Designing an antibody Fv against Helicobacter pylori RecG

The binder covers a surface of strands, adjoining loops and a little helix on RecG, an ATP-dependent DNA helicase. Charged side chains lie there beside aliphatic and aromatic ones.

Target sequence: MQETDNLLKTLNVKSLLEALLVYTPKGYKDLNLLERFEIGLSGVLEVDILEKRNYAKVLKIFAYSKRFYKNLELVFFNYSAFHHSQFKTGESLFIYGKLEQSSFNQAYIINTPKI

Starting design: VH: QVQLVQSGAEVKKPGSSVKVSCKASGGTSNNNAFGWVRQAPGQGLEWVGSVDALDNDANYARKFQGRVTITADKSSNIAYMELTSLRFEDTAVYYCARFFPDDEDDPFSTFTFGMDVWGQGTTVTVSS VL: QSALTQPPSASGSPGQSVTISCTGTYNDPGFLNYVSWYQQHAGKVPKLMIFEVSKRASGVPDRFSGSKSGNTASLTVSGLQAEDEADYYCSSLVSHPVTIVFGGGTKLTVL

Predicted complex (target, then binder):
Amino acid sequence: MQETDNLLKTLNVKSLLEALLVYTPKGYKDLNLLERFEIGLSGVLEVDILEKRNYAKVLKIFAYSKRFYKNLELVFFNYSAFHHSQFKTGESLFIYGKLEQSSFNQAYIINTPKI
Amino acid sequence: QVQLVQSGAEVKKPGSSVKVSCKASGGTSNNNAFGWVRQAPGQGLEWVGSVDALDNDANYARKFQGRVTITADKSSNIAYMELTSLRFEDTAVYYCARFFPDDEDDPFSTFTFGMDVWGQGTTVTVSS
Amino acid sequence: QSALTQPPSASGSPGQSVTISCTGTYNDPGFLNYVSWYQQHAGKVPKLMIFEVSKRASGVPDRFSGSKSGNTASLTVSGLQAEDEADYYCSSLVSHPVTIVFGGGTKLTVL
Repeated sequence: MQETDNLLKTLNVKSLLEALLVYTPKGYKDLNLLERFEIGLSGVLEVDILEKRNYAKVLKIFAYSKRFYKNLELVFFNYSAFHHSQFKTGESLFIYGKLEQSSFNQAYIINTPKI
Repeated sequence: QVQLVQSGAEVKKPGSSVKVSCKASGGTSNNNAFGWVRQAPGQGLEWVGSVDALDNDANYARKFQGRVTITADKSSNIAYMELTSLRFEDTAVYYCARFFPDDEDDPFSTFTFGMDVWGQGTTVTVSS
Repeated sequence: QSALTQPPSASGSPGQSVTISCTGTYNDPGFLNYVSWYQQHAGKVPKLMIFEVSKRASGVPDRFSGSKSGNTASLTVSGLQAEDEADYYCSSLVSHPVTIVFGGGTKLTVL
């Protein structure tokens, strides 16, 4: 959230898509934004960090997308202290990954997103 | 096997502060989160907040934002909840709890907000 | 101002089934996936009964079941027994604002 908001304020534009159209004609493809909240699509999205849990070797981050009004879970298998430290409750960040749906609890998930 | 033992009852005056401790012992811990819940006399359960003991990342219910500080010491397995500017309405039993489960064979079944281990509760009474 | 609404009381005779509702905000996906139910006998600490809407905690009899439909989660106690007389609370993660919440509680009386 903060980095995107700062960039948008610097460029005096209202949305990321507007910034791409105004300042960087090729930038939309380079940003690789998640265009729709559909299972199987990949892309970049901004998420708010709600909570984090670590169970055995798995780290799960409970997150919220303001743009799509959707909760999702970010899952890291065999996580490290570095992964755990990347996420702070109440902060926002951009991630890249493929949207999936858990067969276990029907939650939307992104497995091993990139930051 | 995990047990949570809380500090003893406290009587406090309005405007003062209280710090309740919660020591976790027993079991293998692969969950570092502590939750805090309170219950006023004759009332229901009310969420106060939680903390991740690995980095002290805390999340507070909006009602308590600015008055509560929740911390944990991973090396001693003690979590703390400090509530400041006490009011009569803060009179309650304060519980600490751990999120389910502490020891699990299937990590996907453990991604819940269920609290399966509870402390005995600490009664905090605010009176003049 | 709880985001989760429960009836204040429910009752049934031994052997009957009783259902306790917990109604949340329709647009909160956290409620859809993260509902838990707690049982609290008078003077005792709460006990987790159901998590993730429908999964029973260890040692909980299968006569306790959880479900959801739309924005309402339900706890059903079948084969009601005298020891089921207690207060029951639902709980969930909500996302506006981001927090955990409890319902107001339901006092279950066994007649």

Every complex here is a model, and every binding outcome is a prediction drawn from it rather than a measurement. Binder residues carry H: for heavy chain or L: for light chain, numbered sequentially along each; unprefixed residues belong to the target.

1. Problem: H:Phe108 rests on Phe77 and Phe104, while L:Pro29 grazes Tyr69. What follows from changing H: phenylalanine 108 to asparagine and L: proline 29 to glutamine? Solution: Computed binding goes up, and this variant becomes the working design. H:Asn108 keeps Phe104, H:Pro107 takes over Phe77, and the L:Phe31 backbone hydrogen-bonds to Asn71. Neither substitution can be credited alone.

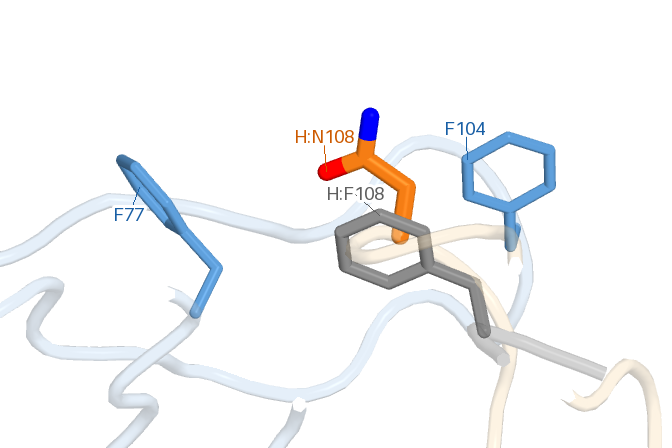
H: phenylalanine 108 to asparagine beside Phe77 and Phe104, with the old side chain gray, the new orange and target residues blue. These views use one predicted model apiece and draw its polar contacts as dashes; some don't hold up in repeat predictions, and the text doesn't count them.

2. Problem: L:Leu93 lightly touches Leu50 and Glu51. Does changing L: leucine 93 to isoleucine matter? Solution: It is predicted to weaken binding. No reliable pose emerges, but branching nearer the backbone may fit poorly here.

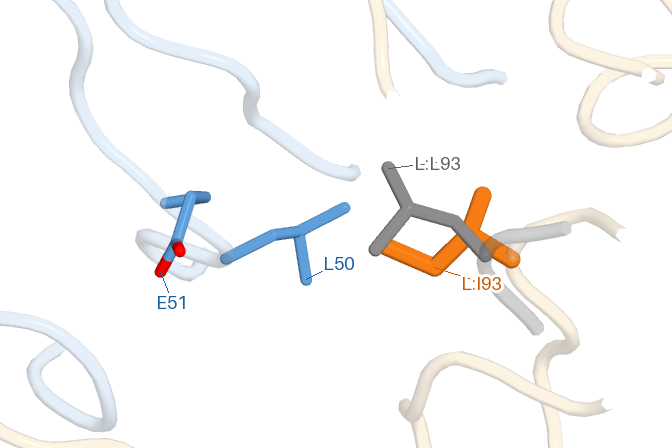
L: leucine 93 to isoleucine, with Leu50 and Glu51.

3. Problem: H:Ser29 has no lasting target contact. What about H: serine 29 to glutamate? Solution: Computed binding holds about level, and serine stays. Glutamate finds no partner either.

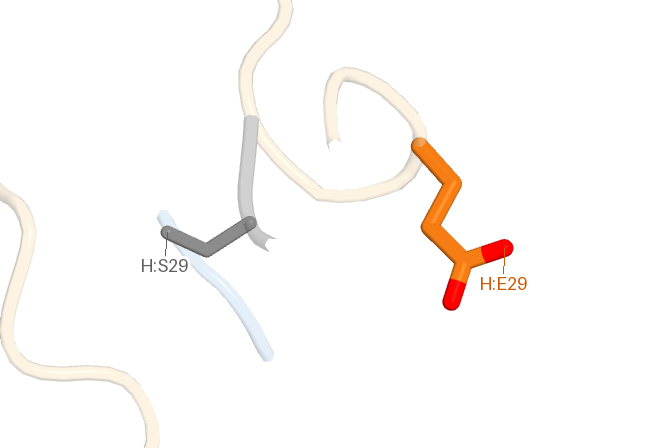
H: serine 29 to glutamate, with no target residue near enough to draw.

4. Problem: H:Ser50 hydrogen-bonds to Glu51, which L:Ile100 brushes; H:Asp57 salt-bridges Lys52, touches Lys88 and hydrogen-bonds to Thr89. What if we change H: serine 50 to phenylalanine, H: aspartate 57 to asparagine and L: isoleucine 100 to leucine? Solution: Computed binding goes down sharply. The pose is uncertain; crowding by the ring and loss of the charge facing Lys52 are both plausible causes.

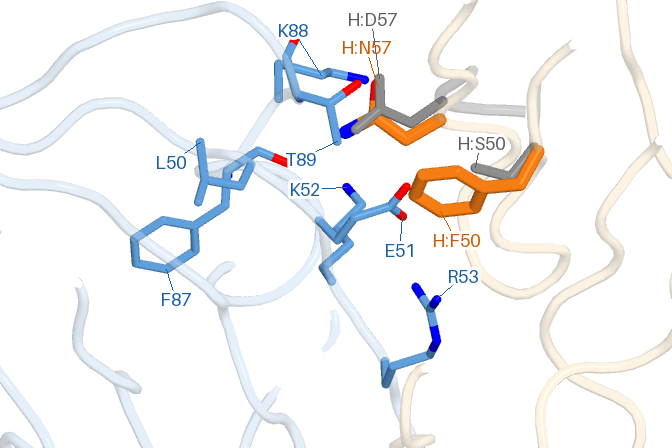
H: aspartate 57 to asparagine and H: serine 50 to phenylalanine, near Glu51, Lys52, Lys88 and Thr89.

5. Problem: The L:Gly30 backbone hydrogen-bonds to Asn71. How does L: glycine 30 to leucine fare? Solution: It is disfavored by the calculation, with no dependable placement. The loop may need glycine's smallness or flexibility.

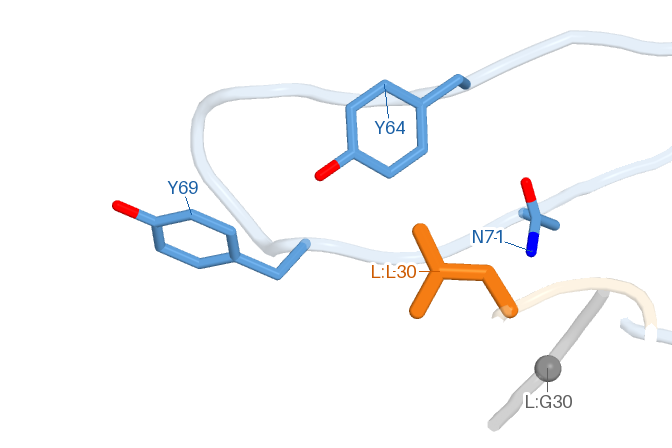
L: glycine 30 to leucine, with Tyr64, Tyr69 and Asn71.

6. Problem: H:Glu104 hydrogen-bonds to Tyr55; H:Phe111 lies against Arg53, Asn54, Tyr55, Val58 and Lys60; L:Tyr34 touches Phe62 and hydrogen-bonds to Glu73. What comes of H: glutamate 104 to aspartate, H: phenylalanine 111 to tyrosine and L: tyrosine 34 to phenylalanine? Solution: Together they are predicted to weaken binding greatly. Without a trustworthy pose, we can only suspect that a shorter acid and a missing hydroxyl cost hydrogen bonds, or that the added hydroxyl crowds its neighbors.

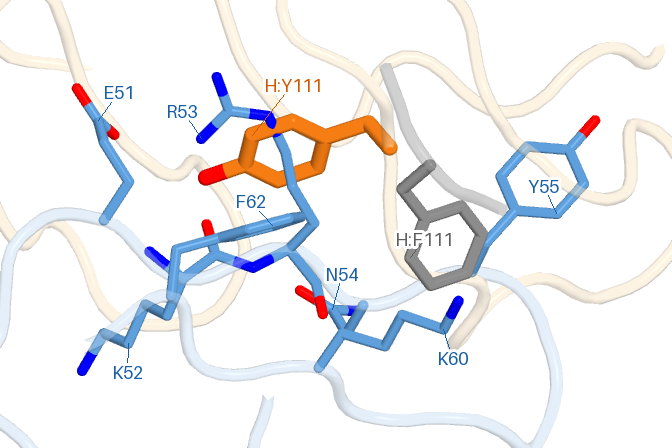
H: phenylalanine 111 to tyrosine, among Arg53, Asn54, Tyr55 and Lys60.

7. Problem: L:Ser95 just reaches Tyr64. What does L: serine 95 to aspartate do? Solution: Computed binding drops steeply, and the pose is unresolved. So faint a contact does not explain the loss.

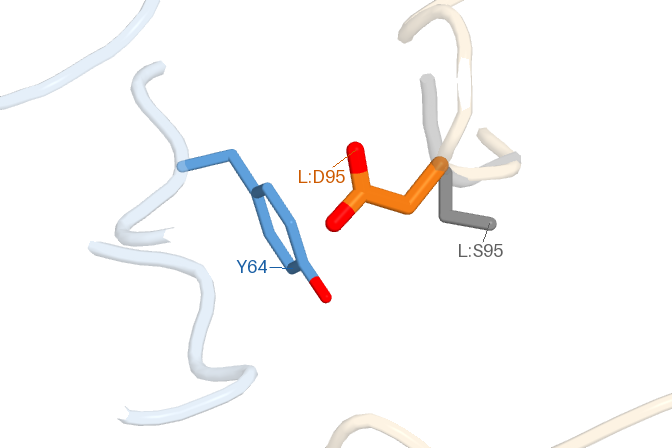
L: serine 95 to aspartate, beside Tyr64.

8. Problem: H:Ala33 sits against Arg53, and H:Ser50 hydrogen-bonds to Glu51. What happens with H: alanine 33 to tyrosine and H: serine 50 to valine? Solution: The calculation disfavors the pair and cannot place it securely. A rigid ring or a nonpolar branch may suit this charged patch poorly.

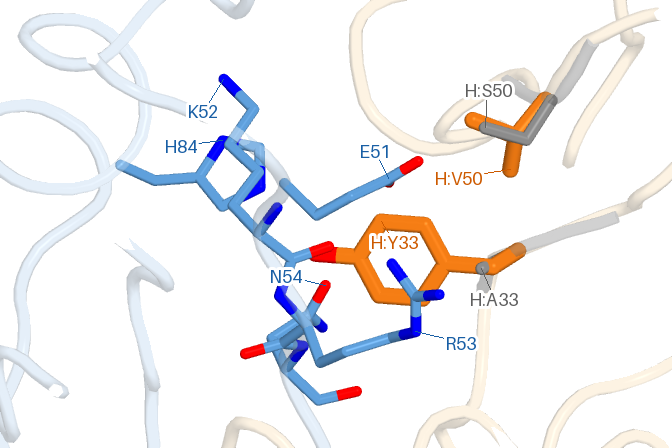
H: alanine 33 to tyrosine and H: serine 50 to valine, near Glu51, Lys52 and Arg53.

9. Problem: H:Asn31 skims Asn54 and Tyr55, H:Ala33 meets Arg53, and H:Thr110 meets Asn105. How about H: asparagine 31 to leucine, H: alanine 33 to glutamate and H: threonine 110 to glutamine? Solution: Computed binding goes far down, leaving no credible pose. Repulsion between the new glutamate and Glu51 is one possibility.

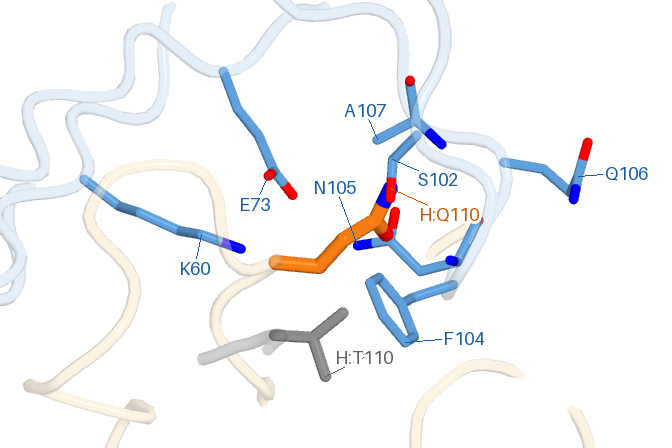
H: threonine 110 to glutamine, near Lys60, Phe104 and Asn105.

10. Problem: H:Ala33 and H:Phe99 both touch Arg53; L:Phe31 contacts Leu50, Tyr64 and Asn71. What results from H: alanine 33 to lysine, H: phenylalanine 99 to arginine and L: phenylalanine 31 to methionine? Solution: The variant is predicted to strengthen binding greatly and becomes the working design. The pose shifts: H:Arg99 salt-bridges Glu51, H:Lys33 lies against that same acid, H:Asp102 pairs with Arg53, and L:Met31 keeps Leu50 and Tyr64. Better charge pairing probably outweighs placing H:Lys33 near the positive Arg53 and losing several polar contacts, including that of H:Ser50.

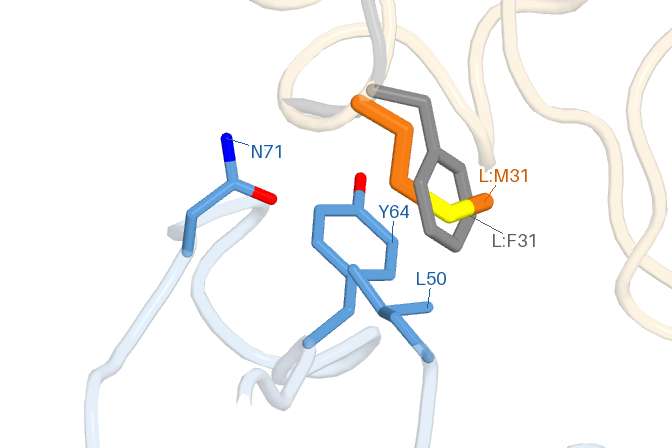
L: phenylalanine 31 to methionine, with Leu50, Tyr64 and Asn71.

11. Problem: L:Leu93 now rests on Leu50. What does L: leucine 93 to phenylalanine bring? Solution: Computed binding goes up, and the substitution is kept. The ring stays on Leu50, L:Tyr34 joins it, and H:Phe113 meets Phe62. Since isoleucine is disfavored in the earlier setting, shape seems to matter beyond hydrophobicity.

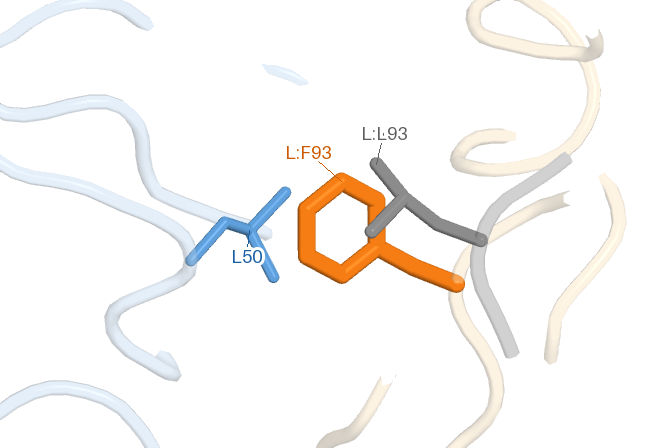
L: leucine 93 to phenylalanine, beside Leu50.

12. Problem: H:Thr28 has no steady partner, and H:Glu104 now grazes Tyr55 and Ala56. What of H: threonine 28 to serine with H: glutamate 104 to proline? Solution: The prediction hardly moves, so neither is kept. H:Pro104 makes a backbone-to-backbone hydrogen bond with Ala56; the glutamate side chain appears dispensable in this pose.

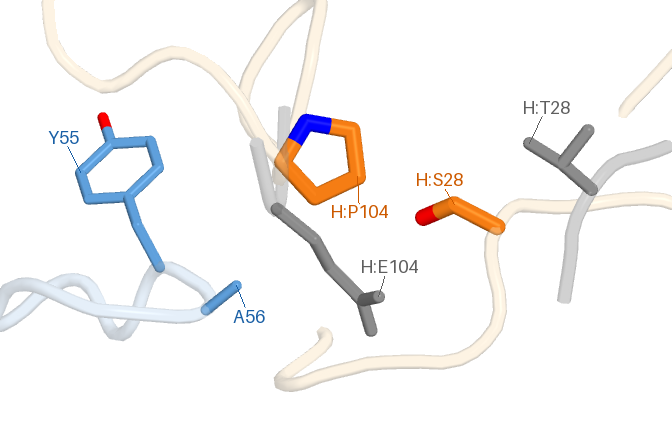
H: glutamate 104 to proline and H: threonine 28 to serine, with Tyr55 and Ala56.

13. Problem: H:Phe111 now only brushes Arg53, Phe62, Glu73 and Asn105, and L:Asn33 skims Asn71. Where do H: phenylalanine 111 to threonine and L: asparagine 33 to aspartate lead? Solution: Computed binding is about unchanged, and the working design stands. H:Thr111 settles against Phe62, perhaps compensating for a loosely held ring, while L:Asp33 remains marginal.

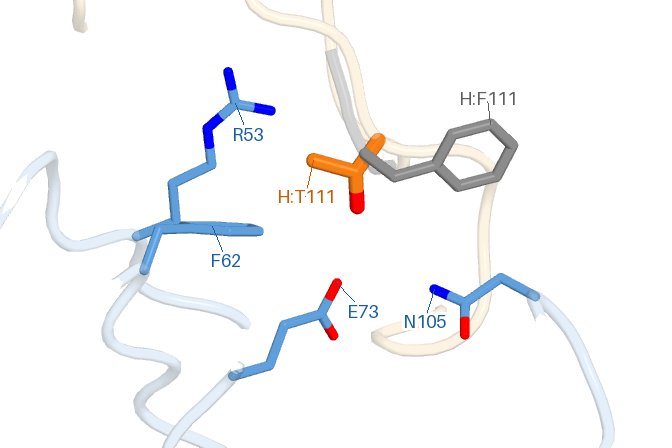
H: phenylalanine 111 to threonine, with Arg53, Phe62, Glu73 and Asn105.

14. Problem: H:Asp116 lacks a stable target contact, and L:His96 grazes Lys66. What follows from H: aspartate 116 to alanine and L: histidine 96 to proline? Solution: The pair is favored by the calculation and carried forward. Neither new residue holds the target, but the H:Ala58 backbone gains a hydrogen bond to Lys88, and H:Asp102 one to Tyr55. The effect is presumably indirect, perhaps through loop shape.

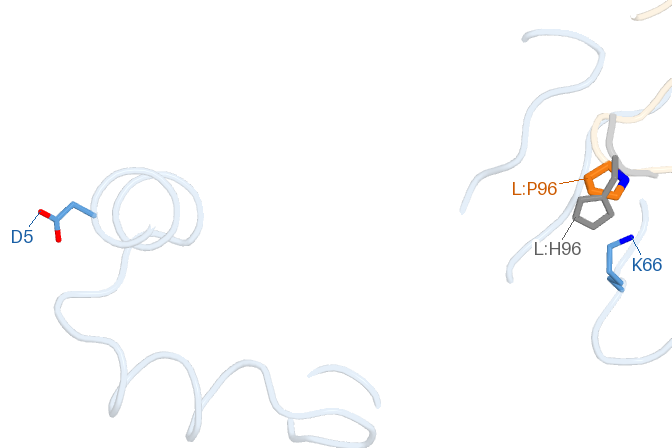
L: histidine 96 to proline, with Asp5 and Lys66.

15. Problem: L:Tyr34 lies against Leu50 and Asn71. How does L: tyrosine 34 to alanine fare? Solution: Computed binding goes down a long way, so tyrosine stays. Alanine holds neither partner, and H:Asp102 loses its bonds to Arg53 and Tyr55. The ring may brace the wider interface.

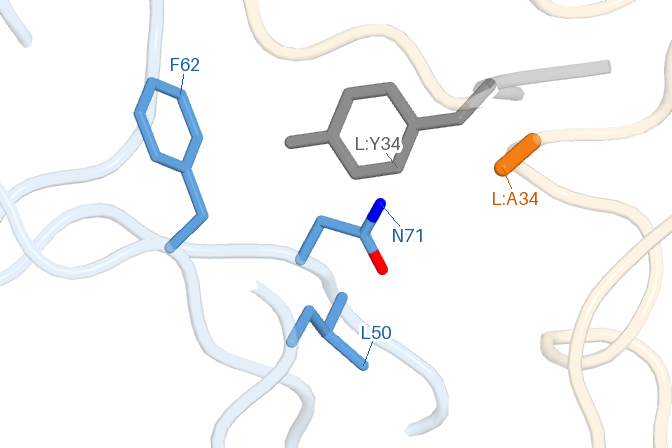
L: tyrosine 34 to alanine, with Leu50, Phe62 and Asn71.

The best design is variant 14, which also carries the substitutions of variants 1, 10 and 11. Its interface is confidently modeled, and its predicted binding is far better than the starting design's.

Final design: VH: QVQLVQSGAEVKKPGSSVKVSCKASGGTSNNNKFGWVRQAPGQGLEWVGSVDALDNDANYARKFQGRVTITADKSSNIAYMELTSLRFEDTAVYYCARRFPDDEDDPNSTFTFGMAVWGQGTTVTVSS VL: QSALTQPPSASGSPGQSVTISCTGTYNDQGMLNYVSWYQQHAGKVPKLMIFEVSKRASGVPDRFSGSKSGNTASLTVSGLQAEDEADYYCSSFVSPPVTIVFGGGTKLTVL

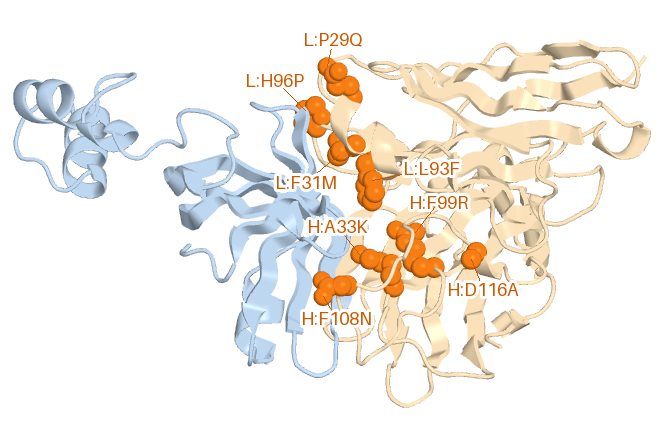
The whole final complex, with the target pale blue, the binder pale orange and side chains that differ from the start as orange spheres.

What does this target want? The predictions favor hydrophobic cover on Leu50, from aromatic L:Phe93 and L:Tyr34 alongside L:Met31. They also favor matched charges along the adjoining strand: H:Lys33 and H:Arg99 at Glu51, H:Asp55 and H:Asp57 at Lys52, and H:Asp102 at Arg53, although no variant isolates these pairings. H:Ser29 tolerates glutamate, and H:104 and H:111 accept some change in the shifted pose.

The calculation argues against alanine at L:34, isoleucine at L:93, leucine in place of L:Gly30 and an acid in place of L:Ser95. Hydrophobic replacements for H:Ser50, and tyrosine or glutamate at H:33, are also suspect, though they are tested only in combination.